Target, the amino acid permease-associated region from Euzebya: MPRYLVVANLTLGGEHLLEVLRERAEDPEARFHVLAPTSAAPDGFHMHDEEEATIDAHRRLKESMRRFGELGVKEVTGELGSSRPNDAIGDVIRANSHDTFDEIILSTLPAGPSKWIAMDLPRRVERSHGIPVTHLEAPKS

Starting nanobody (VHH), numbered sequentially rather than by an antibody scheme: QVQLVESGGALVQPGGSLRLSCAASGFTRPPPTSRWYRQAPGKEREWVAGMYRRPGRTSYEDSVKGRFTISRDDARNTVYLQMNSLKPEDTAVYYCNVTGSKRYWGQGTQVTVSS

In silico complex, binder last:
């Protein structure tokens, strides 16, 4: 049974991501685990910003899991992660060492606004964990 | 630049065996997912088998389990579908597919199982 780690925050609701997951779900044994790292403020630490980002991420995660469940896959699970996405991904992978992921689907904002692209997250994750990363950029509106 | 070319389709008798090949070009790395699909006349295309990066990580549609085997030769950039114990209902055009951030298809190869 193939297992996919879906990593996204602001793009969890995007039709682009849903279409890619629909393709993966053509294998009826597919399983999804959704990781929504919280966003951190780009210019520093503000307690209110982090709490609001966590609440917003939880809302997006809950709705996305419902939509992904409608694809008819074997399992959809999900969790919030730390505001540092590389750490959040690492934590999830370590927690699942006995049921590893076959592919990581990393959904980001487009280049420019994406902090995850600016930090080279797709390459760093693939190199660190040896799991193929599929990077999806949201379309520019 | 990515191209997939299927080959190996033929006319075979029921109970026979056939090996399909899907030669890939234009990839810089092995794709994360390789799949075989088939489409019989007048029917929708259906998923048949999938192979993932991890060796031995494969999945099969129920009607082909135990009869079909998907495999890959990374040195040749080729994905195979070994089909054993073929039945008339296996008659279809078989397509290979590679899925990543974009989806790529081959042109298809015809398999006909008939007495």

All structures and outcomes here were computed rather than measured, so every statement about binding is a prediction drawn from a modelled interface.

## Variant 1: G56Q

Gly56, in the binder's CDR2, had no stable contact with the target. Its mutation to glutamine scored far below the starting design, which remained the baseline. The variant could not be placed on the target with confidence, so contacts do not explain the loss. The loop may need a backbone conformation that glycine adopts more easily.

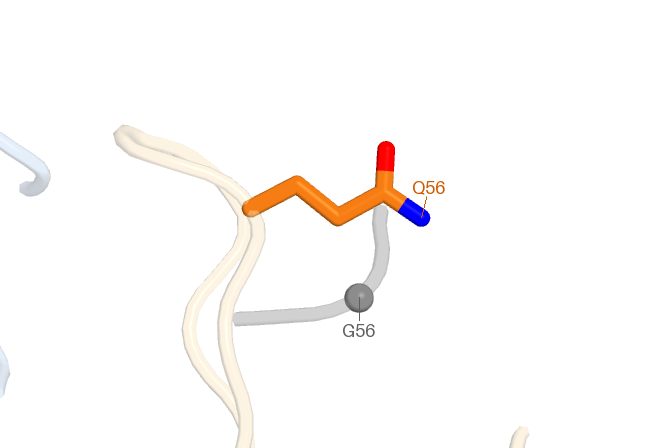
G56Q overlaid on the baseline pose, with the old residue in gray and the new one in orange; target residues, blue in other close-ups, are too distant to be drawn. In every panel, a dashed line is a polar contact in that particular model; the text follows the consensus of the predictions, so the two can differ.

## Variant 2: P32Q and Y52H

Two binder loops were mutated together. Pro32 in CDR1 had rested against target Glu103 and Pro132, while Tyr52 in CDR2 had contacted target Pro2 and hydrogen-bonded to Asp27. The pair was predicted to be strongly deleterious, and no reliable complex emerged. Losing either the rigid proline or the reach of the tyrosine could have been responsible.

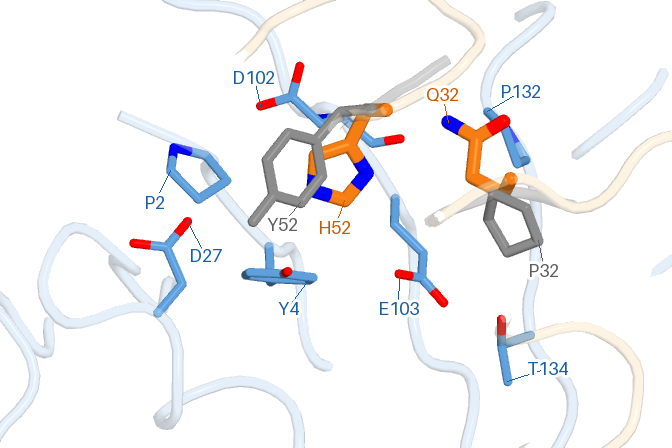
P32Q and Y52H overlaid on the baseline pose, with target residues including Pro2, Asp27, Glu103 and Pro132.

## Variant 3: K102S

K102S shortened a CDR3 lysine that had no persistent partner on the target. The variant scored far below the baseline, and its binding mode was uncertain. No lost contact accounts for this, although the lysine's positive charge may have complemented the acidic surface from a distance.

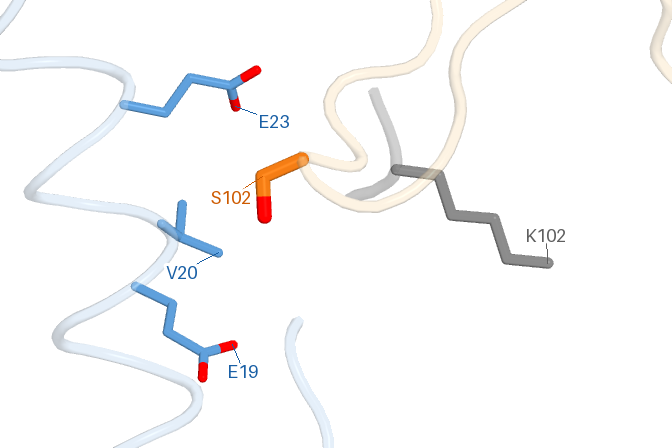
K102S, with target Glu19, Val20 and Glu23.

## Variant 4: R29D and S101Y

R29D reversed the charge of a CDR1 arginine that had formed a salt bridge with target Glu126. S101Y enlarged a CDR3 serine that had only grazed target Thr134, His135 and Leu136. Together they scored far below the baseline and gave no dependable pose. Aspartate may have repelled Glu126, or tyrosine may have been too bulky, but the two effects were not separated.

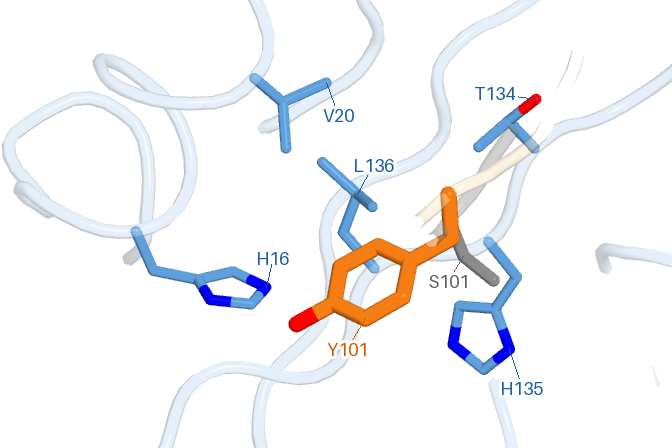
S101Y, with target His16, Val20, Thr134, His135 and Leu136.

## Variant 5: Y52K

Lysine replaced binder Tyr52, the partner of target Pro2 and Asp27. This single mutation was predicted to be strongly deleterious, and the new contacts could not be assigned. Although lysine can pair with aspartate, a flexible charged chain was probably a poor substitute for a flat ring lying against proline.

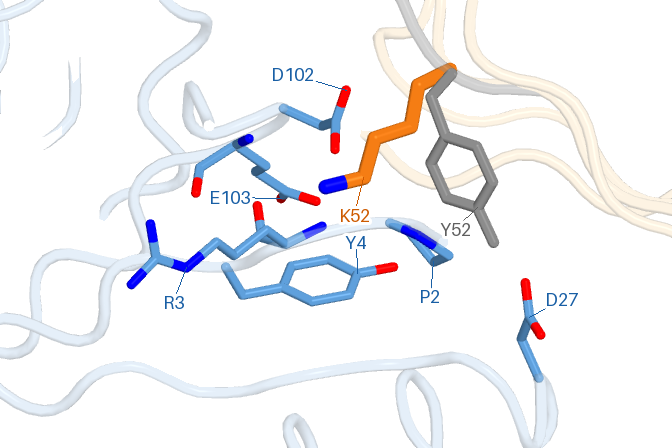
Y52K overlaid on the baseline pose, with target residues including Pro2, Asp27 and Asp102.

## Variant 6: Y52F

Y52F retained the ring that had met target Pro2 and removed only the hydroxyl, the likely donor in the hydrogen bond to target Asp27. The variant scored far below the baseline and lacked a well-defined bound orientation. Together with Y52K, this suggested that neither an aromatic ring nor a hydrogen-bond donor sufficed alone.

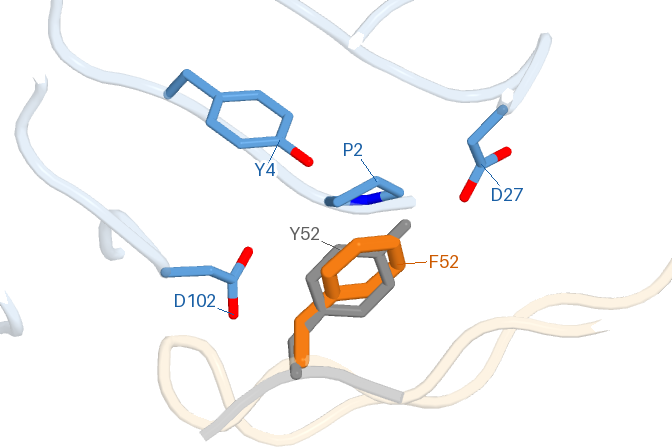
Y52F overlaid on the baseline pose, with target Pro2, Tyr4, Asp27 and Asp102.

## Variant 7: T33S and R53T

T33S trimmed a CDR1 threonine in marginal contact with target Tyr4 and Glu103, and R53T shortened a CDR2 arginine that lay against target Pro132. The variant scored above the baseline and replaced it, carrying both mutations forward.

Binder Ser33 made no steady contact, Thr53 kept the contact with Pro132, and the neighbouring Arg54 gained packing against target Thr100. A compact residue at position 53 may have let CDR2 settle more closely, although the gain could not be assigned to either mutation alone.

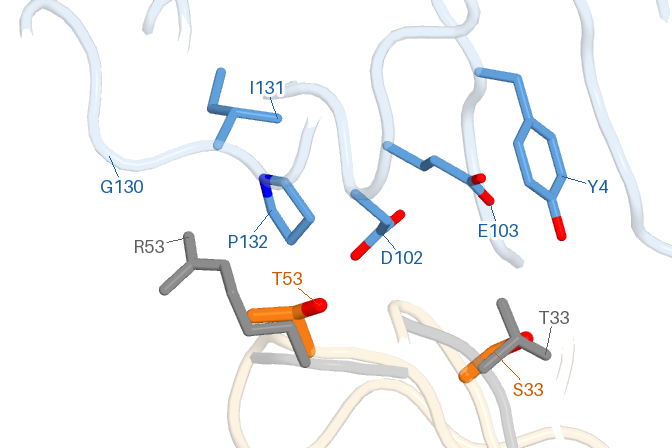
T33S and R53T, with target residues including Tyr4, Asp102, Glu103 and Pro132.

## Variant 8: T99I

Isoleucine replaced Thr99 in CDR3, which in the baseline only brushed target Glu23 and Arg24. The mutation was predicted to be beneficial and was retained.

Ile99 packed against Arg24, plausibly because a larger nonpolar side chain suited the aliphatic stretch of that helix arginine. In CDR2, Thr53 gained contact with target Asp102, and Arg54 gained hydrogen bonds to the backbone of target Phe101 and, through its own backbone, to Asp102. These gains apparently outweighed a lost salt bridge between binder Arg103 and target Glu23.

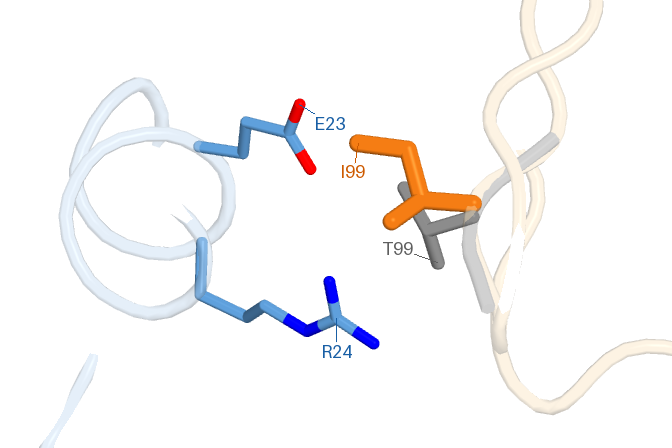
T99I, with target Glu23 and Arg24.

## Variant 9: G56Q

G56Q was applied to the baseline now carrying T33S, R53T and T99I, in which binder Gly56 still had no regular target contact. It again scored far below the baseline, with no trustworthy pose. The same result in two backgrounds was consistent with a role for glycine in shaping CDR2.

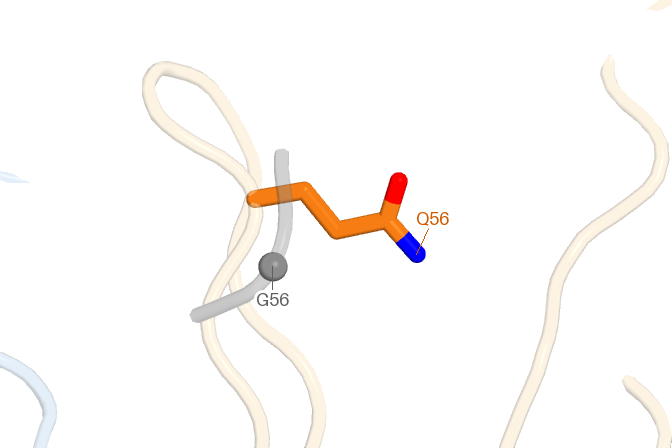
G56Q overlaid on the baseline pose, with no target residue near enough to be drawn.

## Variant 10: Y52K

Y52K was also repeated on this baseline, where the binder's tyrosine lay against target Asp102 as well as Pro2 and still hydrogen-bonded to Asp27. The prediction was once more strongly deleterious, and the complex was too uncertain to interpret. Even with two aspartates nearby, positive charge did not appear to make up for the tyrosine's shape and hydroxyl.

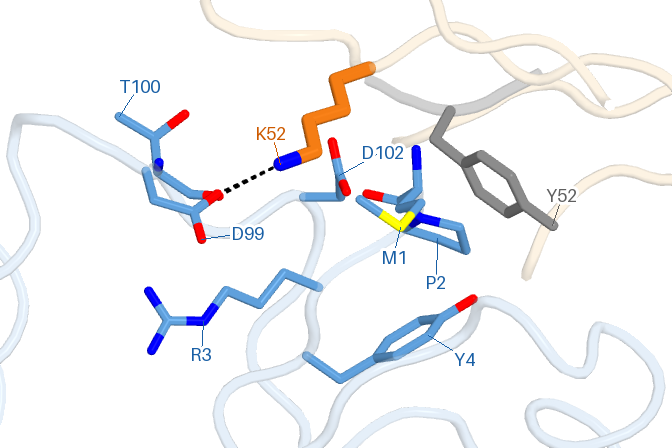
Y52K, with target residues including Pro2, Tyr4, Asp99 and Asp102.

## Variant 11: T53K

T53K replaced the CDR2 threonine that packed against target Asp102 and Pro132 and hydrogen-bonded to the Asp102 backbone. The variant scored below the baseline. Lys53 kept only the Pro132 contact, and binder Arg54 lost its hydrogen bond to the backbone of target Phe101. The original arginine had likewise contacted only Pro132, suggesting that a short hydroxyl-bearing residue fitted here better than a long basic one.

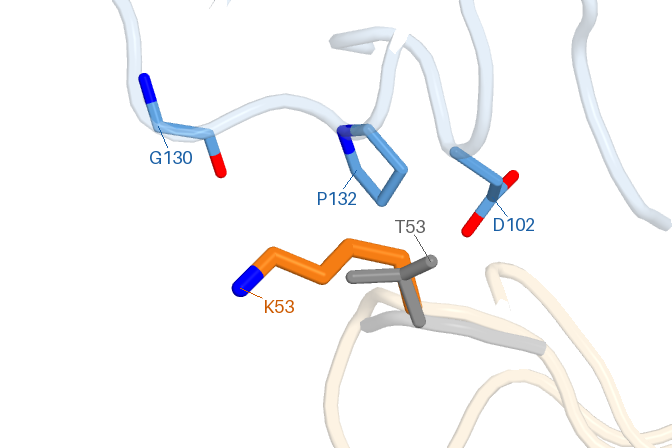
T53K, with target Asp102, Gly130 and Pro132.

## Variant 12: T53K and G100S

The same mutation of Thr53 was combined with G100S in CDR3, where the glycine backbone had hydrogen-bonded to target Arg24. The combination was predicted to be deleterious, and neither mutation was kept.

Ser100 preserved that backbone bond, and binder Arg35 gained a hydrogen bond to target Tyr4. However, Lys53 again touched only target Pro132, binder Arg54 lost its bonds to target Phe101 and Asp102, and binder Arg57 lost one to the backbone of target Thr100. T53K could have accounted for the decline, leaving the effect of G100S unresolved.

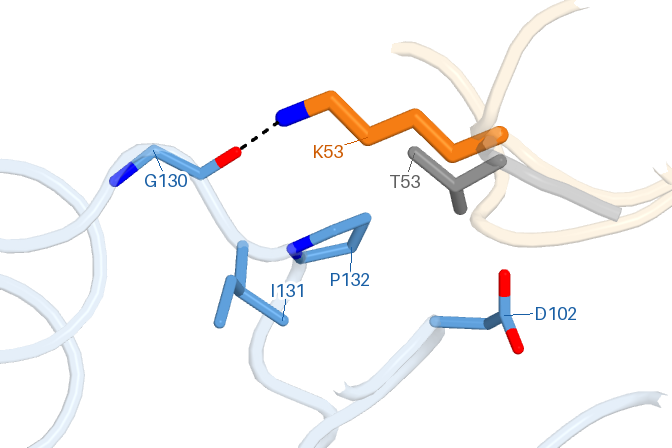
T53K, with target Asp102, Gly130, Ile131 and Pro132.

## Variant 13: T58I

Thr58 in CDR2, which made only glancing contact with target Met1, was changed to isoleucine. The variant scored above the baseline, and T58I was carried forward.

Ile58 remained just as peripheral, and the changes lay elsewhere. Binder Arg35 gained a hydrogen bond to target Tyr4, and binder Arg54 gained packing against target Asp102 while losing its bond to the Phe101 backbone. Binder Arg57 lost its contacts with target Met1. This mixed exchange did not clearly explain the result, which may have reflected a small repositioning of CDR2.

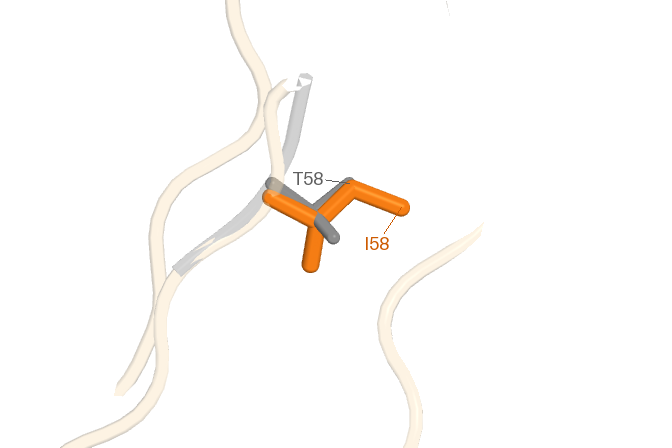
T58I, with no target residue near enough to be drawn.

## Variant 14: S59R

S59R put arginine in place of a CDR2 serine that hydrogen-bonded to target Asp27 and rested against Glu29. It scored far below the baseline.

Arg59 formed a salt bridge with Asp27 and contacted target Pro2 and Glu29, while binder Arg57 gained contacts with target Met1 and Pro2. However, packing was lost between binder Arg35 and target Arg24 and between binder Trp47 and target Glu26, as was the bond from the binder's Thr53 backbone to target Asp102. The larger side chain probably shifted the interface at a cost the new salt bridge could not repay.

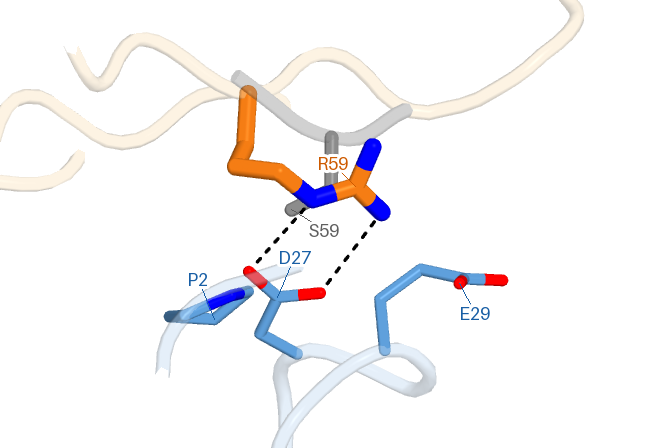
S59R, with target Pro2, Asp27 and Glu29.

## Variant 15: R54F

Phenylalanine replaced Arg54 in CDR2, which had packed against target Thr100 and Asp102 and bonded to Asp102 through its own backbone. The mutation was predicted to be strongly deleterious. Phe54 retained only the Thr100 contact, and binder Thr53 also lost its backbone bond to Asp102. A nonpolar ring seemed poorly suited to holding the loop against this acidic patch.

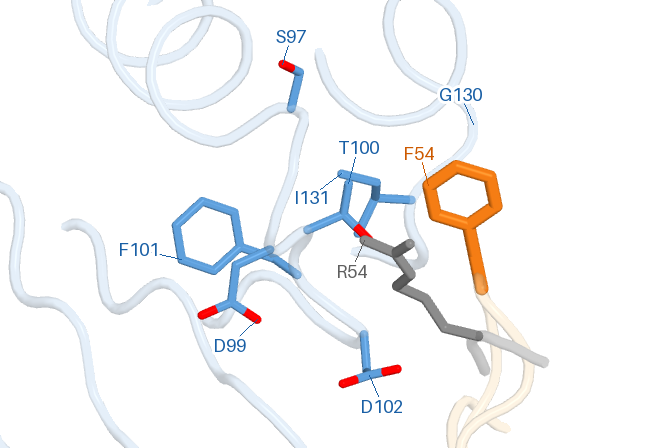
R54F, with target residues including Asp99, Thr100, Phe101 and Asp102.

## Final design and target preferences

The best design was variant 13, which carried T33S, R53T, T58I and T99I. It scored far above the starting design, and its interface was predicted with confidence.

Final sequence: QVQLVESGGALVQPGGSLRLSCAASGFTRPPPSSRWYRQAPGKEREWVAGMYTRPGRISYEDSVKGRFTISRDDARNTVYLQMNSLKPEDTAVYYCNVIGSKRYWGQGTQVTVSS

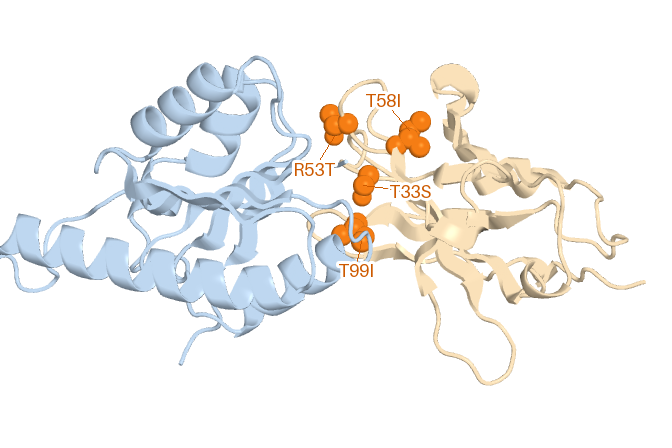
The whole final complex, with the target in pale blue, the binder in pale orange and the side chains that differ from the start as orange spheres.

The predictions favored a binder that met this largely acidic surface with well-placed arginines. In the final model, binder Arg29 paired with target Glu126, Arg35 with Glu26, Arg57 with Asp99 and Asp102, and Arg103 with Glu26 and, once again, Glu23. Framework Tyr37 hydrogen-bonded to target Glu26, framework Trp47 covered target Glu26 to Pro28, and binder Pro32 lay against target Glu103 and Pro132. None of these binder positions was mutated alone.

The clearest preferences lay in CDR2: tyrosine at 52 and a small serine at 59 to hydrogen-bond to target Asp27, and threonine at 53 and arginine at 54 to hold the loop against target Asp102. Isoleucine was favored over threonine at binder position 99, against target Arg24, and at 58, for less evident reasons.

The predictions argued against lysine or phenylalanine at binder position 52, long basic side chains at 53 or 59, and phenylalanine at 54. They also favored keeping binder Gly56 and Lys102, despite their lack of steady contacts. Adding positive charge was not enough on this acidic target: the favored side chains were those that preserved the surrounding packing and hydrogen bonds.